# Fitting an antibody Fv to an HTH domain protein

How do you cover a surface where greasy side chains sit right beside charged ones? That is the problem posed by this site on an HTH domain protein from the Terrabacteria group. Its isoleucines lie among glutamates, lysine and arginine, and burying a charge is costly unless it finds a partner. All structures and binding effects here come from computation, not measurement.

Target sequence: MNVGLNKTEKKVIELLIENPSMTSIELSEKIGVTKRTIERAFKSLQEKEMIERIGSKRDVNWIVAR

Starting Fv: VH: QVQLLESGGGLVQPGRSLRLSCAASGFTSNYRFEHWVRQPPGKGLEWVSGSMEVVDYSVYADSVKGRFTISRDSAKNSLHLQMNSLRVEDTALYYCAKSGRSPGSKSPRARGMDIWGQGTMVTVSS VL: AIRMTQSPSSLSASVGDRVTITCRASQSIIYSVNWYQQKPGKAPNLLIYAAGGLQSGVPSRFSGSGSGTDFTLTISSLQPEDFATYYCQQDYRGPETFGGGTKVEIK

Folding the sequences together gives this model.
């Protein structure tokens, strides 16, 4: 079942599958949206159970649900 | 409950193409990542390709990149592997597999490949 | 791609022995490693996911441990049905990769 991902959320997932350690700044630069937009996407994706935050504030990994 | 059945293998000459199919039966919505994994006779497992259904994303092992294409037909609930420019080194038993969430878990963590087909044999020989 | 180095490549053991198989990743994969058992002529069967999670239906004599780069599969008391080849596999990032396998044979 499709969980209703928007364009930004899909791009975030695609990039995290290849590099779970990408930061919100790196994602914002790659996707061409604001850091705040990426952070909203992280929150939305977590609520949808698509990603899991692992690690400390300075060493965060976002593991994509398989 | 979920079962996978591969088909489309056979004997082909180097440079030719084959298209593999993996038919899924049963309810598969909890399986978000789909894989092709191969095993040359008498050798170990080699991951070939994967895709994630909810996004338009595919990834390939370096050994097949540019020659193989993974795709999904959601209407038929089938996964495919288009194999072009086949080489002798591509000779292997090809499995399809799926991975998804652990049952009853609140974590979205990958569960590993817990559903496998029985494989279809591809032999590339002159 | 992340290399998964599995050791030993083979071992001989007796029923009742404690068997340990190791897998080393070329970079940190946190705990994103899975372990599989494969018997001749059969598809692989998932034993352990996420380093230490026991798959449903797998006997409790199988356990997994480790994090970062070093991981271990342990069989606490080897049984006749455990003679097989075992593989580790990382699913931290694509492309995914398997270790080279460990064949466990009867002594």
């Amino acid at each position: 079942m499709n969980v209703g991902l928007n364009k930004t959320e899909k791009k975030v997932i695609e990039l995290l599958i290849e590099n779970p350690s990408m930061t919100s700044i790196e994602l914002s630069e790659k996707i061409g949206v604001t850091k705040r937009t990426i952070e909203r996407a992280f929150k939305s994706l977590q609520e949808k159970e698509m990603i899991e935050r692992i690690g400390s504030k300075r060493d965060v990994n976002w593991i994509v649900a398989r | 409950q979920v079962q996978l059945l591969e088909s489309g293998g056979g004997l082909v000459q180097p440079g030719r193409s084959l298209r593999l199919s993996c038919a899924a039966s049963g309810f598969t919505s909890n399986y978000r990542f789909e894989h092709w994994v191969r095993q040359p006779p008498g050798k170990g497992l080699e991951w070939v390709s994967g895709s994630m259904e909810v996004v338009d994303y595919s990834v390939y092992a370096d050994s097949v990149k540019g020659r193989f294409t993974i795709s999904r037909d959601s209407a038929k609930n089938s996964l495919h592997l288009q194999m072009n420019s086949l080489r002798v080194e591509d000779t292997a038993l090809y499995y399809c597999a799926k991975s998804g969430r652990s049952p009853g878990s609140k974590s979205p963590r990958a569960r590993g490949m817990d559903i496998w087909g029985q494989g279809t044999m591809v032999t590339v020989s002159s | 791609a992340i290399r998964m180095t599995q050791s030993p490549s083979s071992l001989s053991a007796s029923v009742g022995d404690r068997v340990t198989i190791t897998c080393r990743a070329s970079q940190s994969i946190i705990y994103s490693v899975n372990w599989y058992q494969q018997k001749p002529g059969k598809a692989p069967n998932l034993l352990i996911y996420a380093a230490g999670g026991l798959q449903s239906g797998v006997p409790s004599r199988f356990s997994g441990s480790g994090s970062g780069t070093d991981f271990t599969l342990t069989i606490s008391s080897l049984q006749p049905e455990d003679f097989a080849t075992y593989y580790c596999q990382q699913d931290y990032r694509g492309p995914e990769t398997f270790g080279g396998g460990t064949k466990v044979e009867i002594k």

Numbering is sequential along each chain. Antibody residues carry VH or VL, and all others belong to the target. Each round is compared with the working design, the best so far.

Initially, VH CDR2 lies against the helix bearing Lys10, Ile13, Glu14 and Ile17. VL CDR3 meets the Pro20 loop and strand residue Asn61, and both chains surround the C-terminal Arg66.

## Round 1

Changing VL tyrosine 92 to aspartate is predicted to be damaging. The tyrosine rests against Pro20 and Asn61 and hydrogen-bonds to the latter. Short, charged aspartate only grazes the target, and neighbouring VL Arg93 loses its hydrogen bond to the Glu18 backbone.

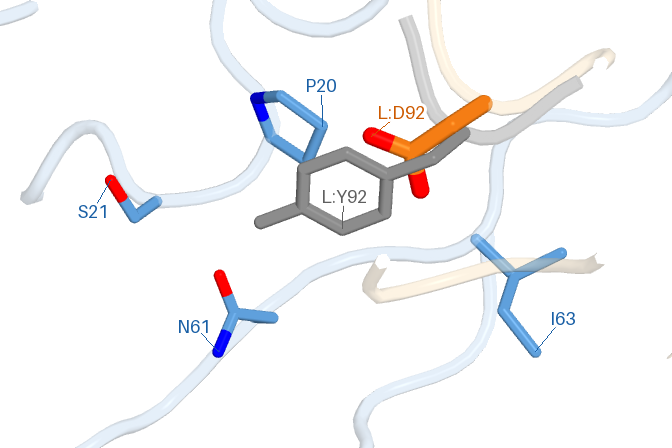
VL tyrosine 92 to aspartate near Pro20 and Asn61, with the old side chain gray, the new one orange and target residues blue. The close-ups each come from a single predicted structure, whose polar contacts are dashed; some don't hold up in repeat predictions, and the text doesn't count them.

## Round 2

With VL isoleucine 30 to leucine and VL tyrosine 92 to leucine, the modelled interface deteriorates. VL Leu30 keeps Asn61 but lets go of Ile54, while VL Leu92 keeps Pro20 but gives up Asn61. Both changes thin the contact with the strands, so either could be responsible.

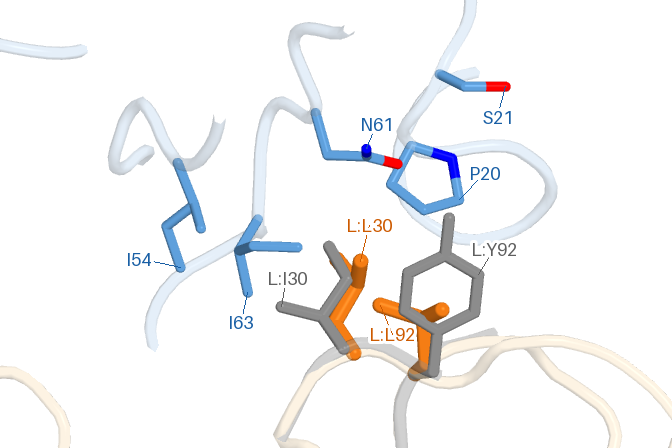
VL isoleucine 30 and tyrosine 92, each to leucine, with Pro20, Ile54 and Asn61.

## Round 3

VL tyrosine 92 to valine gives a design predicted to bind worse. Valine seems too short to replace the ring, merely brushing Pro20 and missing Asn61. VL Arg93 gains contact with Pro20 and a hydrogen bond to Asn19, apparently too little to compensate.

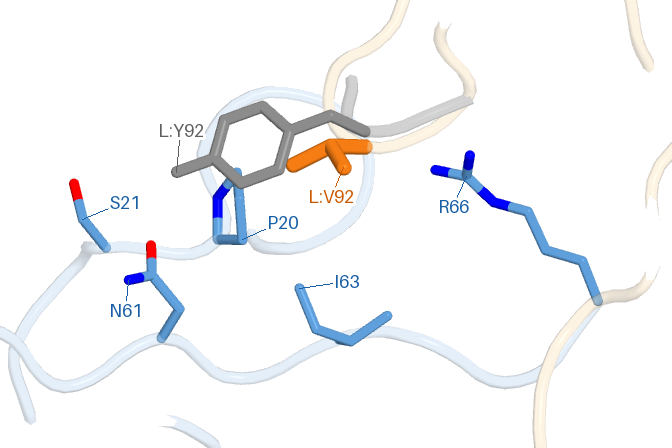
VL tyrosine 92 to valine beside Pro20, Asn61 and Ile63.

## Round 4

VL tyrosine 92 to leucine, now alone, is predicted to be damaging. Leucine sits against Pro20 and its backbone hydrogen-bonds to Arg66, but Asn61 is again abandoned. Hydrophobic contact with the proline is evidently only part of the tyrosine's job.

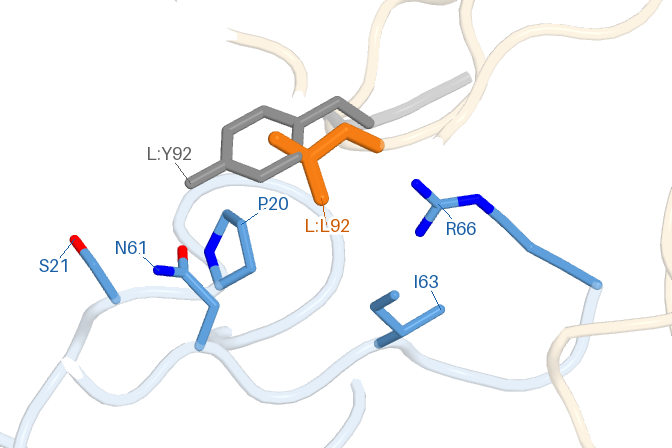
VL tyrosine 92 to leucine with Pro20, Asn61 and Arg66.

## Round 5

After VH methionine 52 to arginine and VL isoleucine 30 to valine, the modelled interface deteriorates sharply. The methionine's contacts with Ile13 and Val64 give way to contact with Ile17 and a hydrogen bond to the Ala65 backbone, leaving a positive charge near Arg66. The rest of VH CDR2 loses packing against Leu5, Lys10 and Glu18. Since VL Val30 keeps its contacts, the arginine is the likelier cause, though it is not tested alone.

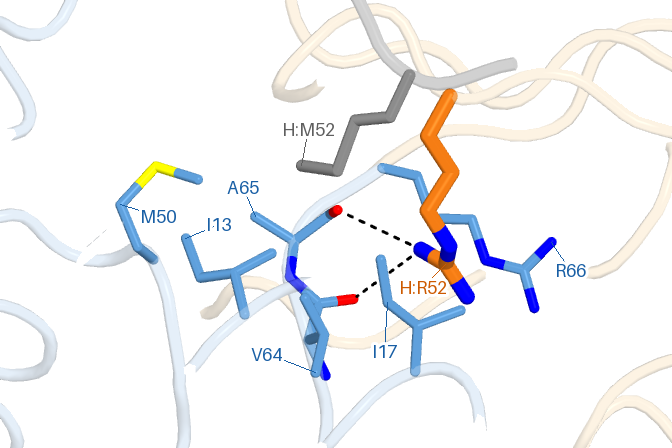
VH methionine 52 to arginine among Ile13, Ile17, Val64, Ala65 and Arg66.

## Round 6

Taking VL tyrosine 92 to serine yields a design predicted to bind worse. Serine has a hydroxyl too, but probably cannot reach Asn61, and it scarcely meets Pro20. The hydrogen bond from VL Arg93 to the Glu18 backbone also disappears.

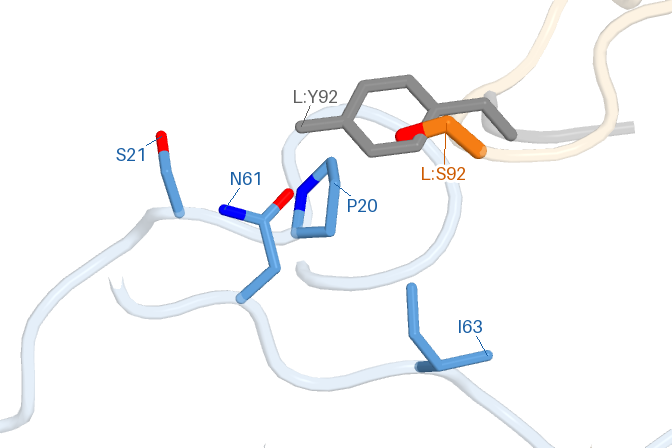
VL tyrosine 92 to serine near Pro20 and Asn61.

## Round 7

VH methionine 52 to isoleucine, VH valine 55 to tyrosine and VH serine 99 to tyrosine are together predicted to be tolerated, with no clear change. VH Ile52 trades Ile13 and Val64 for Ile17, VH Tyr55 trades Glu14 for Leu5, and VH Tyr99 leans on Arg66, which serine only skimmed. Gains and losses may cancel. The starting sequence remains the working design.

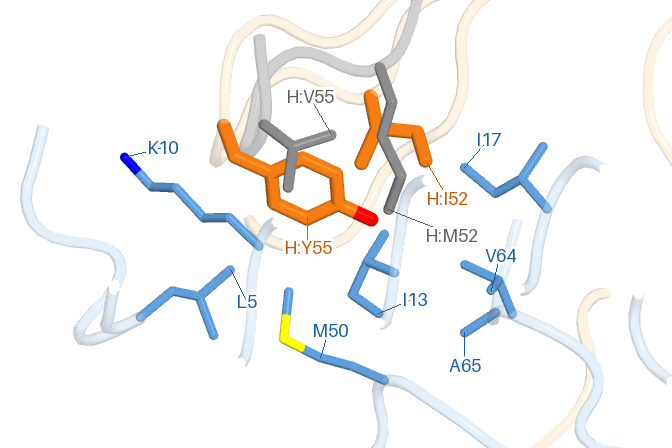
VH valine 55 to tyrosine and methionine 52 to isoleucine, with Leu5, Lys10, Ile13 and Ile17.

## Round 8

Pairing VH proline 108 to valine with VL tyrosine 92 to tryptophan is predicted to be damaging. VH Val108 extends the proline's contacts to Glu49, Ile51 and Ile63 and adds a backbone hydrogen bond to Glu52. VL Trp92 covers Pro20 and Asn61 but lacks the hydrogen bond to Asn61. That loss may matter, as may the missing rigidity of proline.

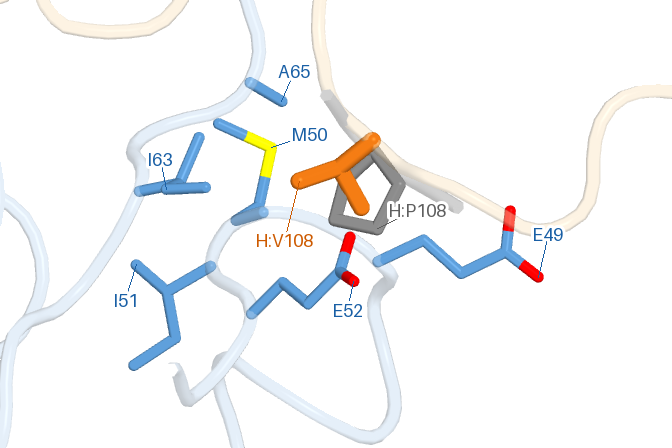
VH proline 108 to valine against Glu49, Ile51, Glu52, Ile63 and Ala65.

## Round 9

With VH glycine 100 to aspartate, VL aspartate 91 to glycine and VL glycine 94 to arginine, the modelled interface holds about level. The binder shifts, and VH Asp100 finds no lasting partner. VL Gly91 loses the backbone hydrogen bond to Arg66, while VL Arg94 meets Ile17 but brings positive charge near Arg66. New hydrogen bonds from VH Asn30 to Asn2 and Val3 may offset these costs. Nothing is kept.

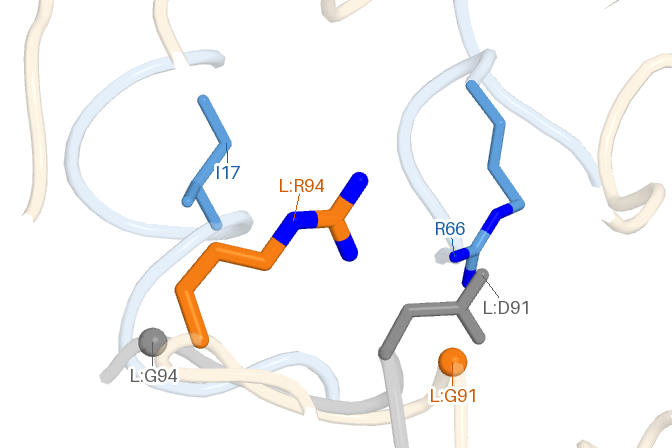
VL glycine 94 to arginine and aspartate 91 to glycine, with Ile17 and Arg66.

## Round 10

VH arginine 32 to leucine, VL aspartate 91 to tryptophan and VL arginine 93 to tyrosine are predicted to be tolerated, without net gain. VH Leu32 moves from Arg66 to Met50. VL Trp91 lies against Ile63 and Arg66, and VL Tyr93 against Glu18 and Pro20, each giving up a hydrogen bond. Added packing seems to balance the lost polar contacts, and the working design stands.

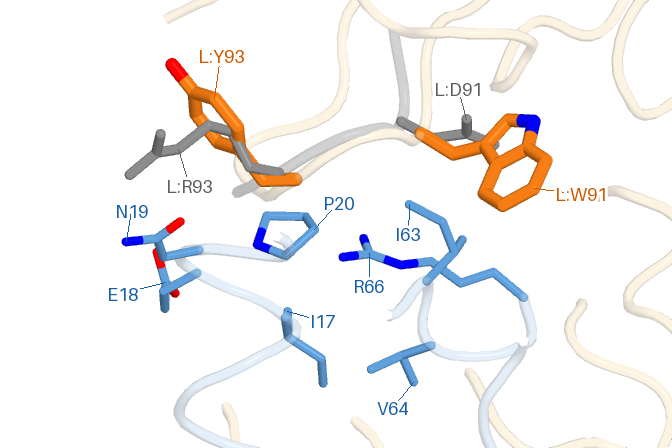
VL arginine 93 to tyrosine and aspartate 91 to tryptophan, with Glu18, Pro20, Ile63 and Arg66.

## Round 11

Combining VH valine 55 to isoleucine, VL isoleucine 30 to threonine and VL tyrosine 92 to proline gives a design predicted to bind worse. VH Ile55 keeps the valine's partners. VL Thr30 and VL Pro92, however, hardly reach the target, so the loss probably lies on the VL side, around Ile54, Asn61 and Pro20.

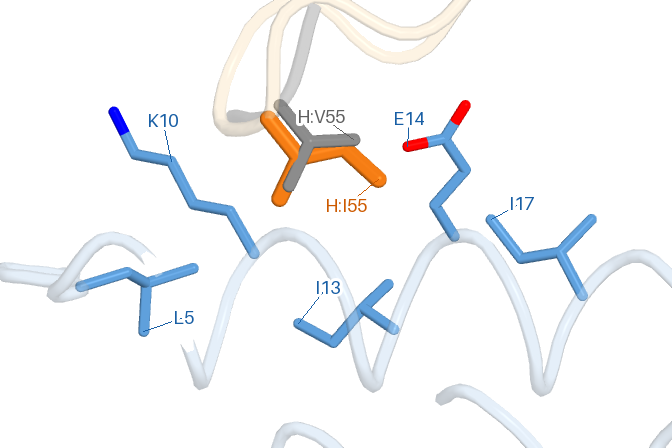
VH valine 55 to isoleucine against Lys10, Ile13 and Glu14.

## Round 12

With VH valine 55 to isoleucine and VH serine 99 to aspartate, the modelled interface improves. VH Asp99 turns a glancing contact with Arg66 into a salt bridge, although VH Arg101 loses its own with Glu49. VH Ile55 still meets Lys10, Ile13 and Glu14, perhaps more snugly. The new charge pair is an appealing explanation, but neither change is isolated. Both enter the working design.

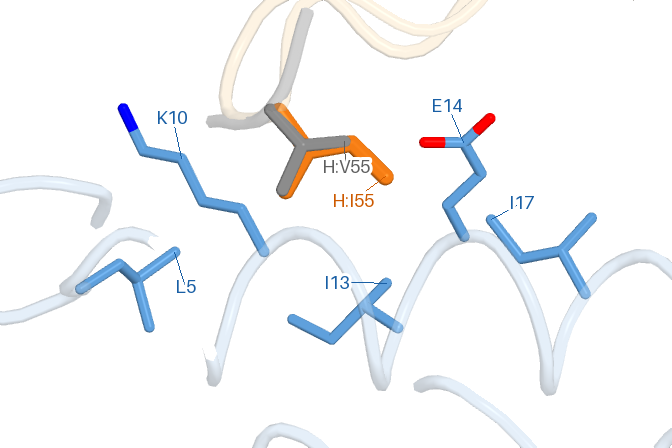
VH valine 55 to isoleucine, with Leu5, Lys10, Ile13, Glu14 and Ile17.

## Round 13

VH phenylalanine 33 to leucine, VH glycine 100 to asparagine and VL isoleucine 30 to tyrosine are jointly predicted to be damaging. VL Tyr30 adds hydrogen bonds to Asp59 and Asn61, VH Leu33 still touches Arg66, and VH Asn100 makes no stable contact. However, the salt bridge between VH Asp99 and Arg66 breaks, possibly because the two VH changes disturb its surroundings.

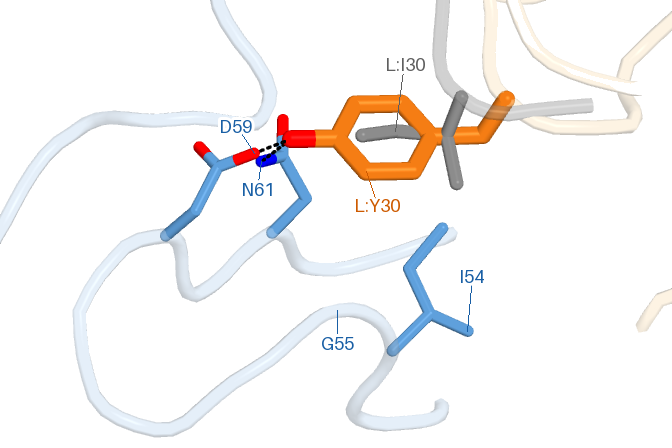
VL isoleucine 30 to tyrosine near Ile54, Asp59 and Asn61.

## Round 14

VL glycine 94 to alanine is predicted to be advantageous. Both residues make a backbone-to-backbone hydrogen bond with Ile17, and alanine's lower flexibility may steady it. Elsewhere, VH Phe33 gains contact with Ile17, VH Arg109 meets Ile54 and VL Arg93 hydrogen-bonds to Asn19, while VH Met52 leaves Val64. The alanine joins the working design.

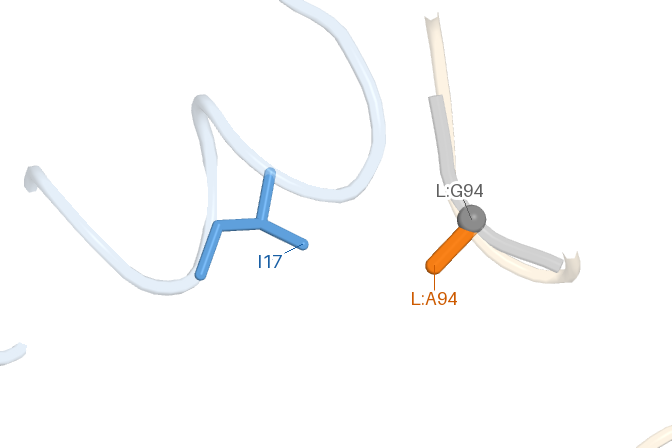
VL glycine 94 to alanine beside Ile17.

## Round 15

The modelled interface deteriorates with VH isoleucine 55 to threonine and VH arginine 109 to glutamine. VH Thr55 keeps the same partners but puts a hydroxyl near hydrophobic Ile13. Neutral VH Gln109 loses the Glu52 salt bridge and the Ile54 contact, touching Ile63 instead. Either change could contribute.

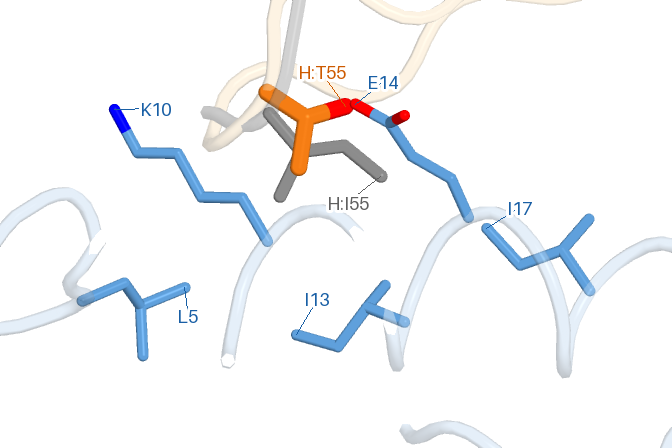
VH isoleucine 55 to threonine against Lys10, Ile13 and Glu14.

## Round 16

VH arginine 32 to alanine plus VH arginine 111 to tryptophan gives a design predicted to bind worse. Both arginines lay against Arg66, and VH Arg111 also hydrogen-bonded to the Val64 backbone. Neither replacement keeps steady contact. Removing like charges sounds helpful, but the lost packing and hydrogen bond seem to count for more.

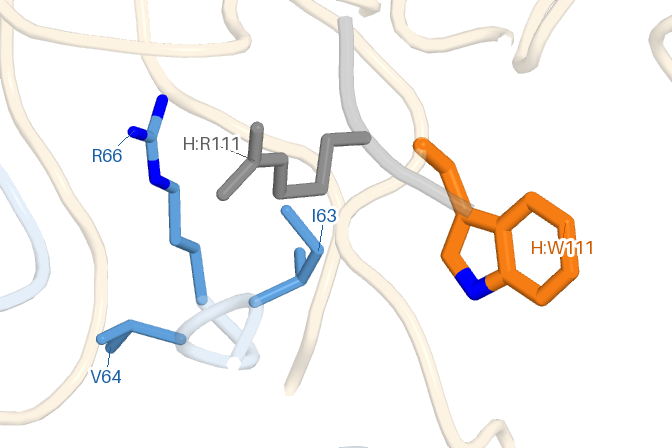
VH arginine 111 to tryptophan near Ile63, Val64 and Arg66.

## Round 17

With VH valine 54 to isoleucine, VH glycine 104 to asparagine and VL glutamate 96 to aspartate, the modelled interface improves. VH Ile54 stays on Leu5, the shorter VL Asp96 retains the Arg66 salt bridge, and VH Asn104 remains off the target. VL Ala94 now also packs against Ile17. A closer fit is plausible, but the contacts do not single out a cause. All three changes are kept.

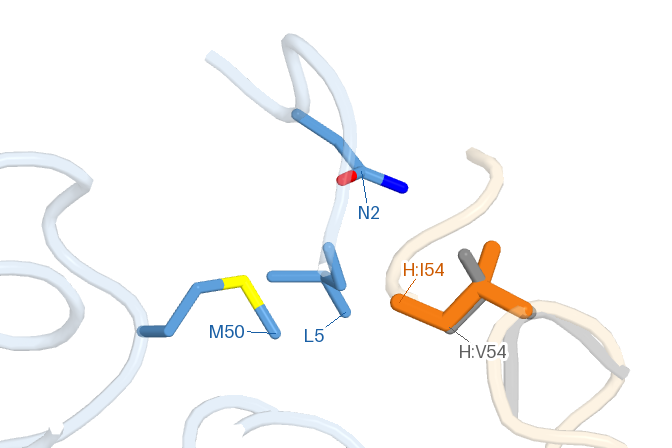
VH valine 54 to isoleucine with Asn2, Leu5 and Met50.

## The resulting design

The round 17 design is the best overall, predicted to bind far better than the start, with a confidently modelled interface. It carries VH Ile54, Ile55, Asp99 and Asn104, plus VL Ala94 and Asp96.

Final Fv: VH: QVQLLESGGGLVQPGRSLRLSCAASGFTSNYRFEHWVRQPPGKGLEWVSGSMEIIDYSVYADSVKGRFTISRDSAKNSLHLQMNSLRVEDTALYYCAKDGRSPNSKSPRARGMDIWGQGTMVTVSS VL: AIRMTQSPSSLSASVGDRVTITCRASQSIIYSVNWYQQKPGKAPNLLIYAAGGLQSGVPSRFSGSGSGTDFTLTISSLQPEDFATYYCQQDYRAPDTFGGGTKVEIK

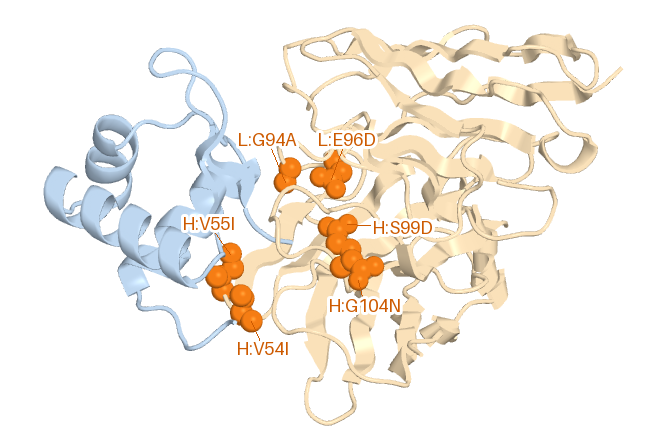
The final complex, with the target pale blue, the binder pale orange and side chains that differ from the start as orange spheres.

## What this target wants

The predictions favor tyrosine at VL 92, spanning Pro20 and Asn61. Every design that replaces it fares worse, and none of the substitutes hydrogen-bonds to Asn61.

Around Arg66, they favor carboxylates at VH 99 and VL 96, within a pocket that includes VH Phe33 and VH Arg111. Along the helix and at Leu5, the best model uses branched hydrophobic residues at VH 54 and 55, with VH Tyr57 hydrogen-bonding to Glu18 and a small alanine at VL 94 against Ile17. VH Pro108, VH Arg109, VL Ile30 and VL Tyr31 cover the strands.

On the more tentative evidence of combined changes, avoid arginine at VH 52, polar residues at VH 55, and swaps that strip away the contacts of VH Arg109 or VH Arg111. Extra contacts alone do not reliably improve the prediction, especially when an existing hydrogen bond or salt bridge is the price.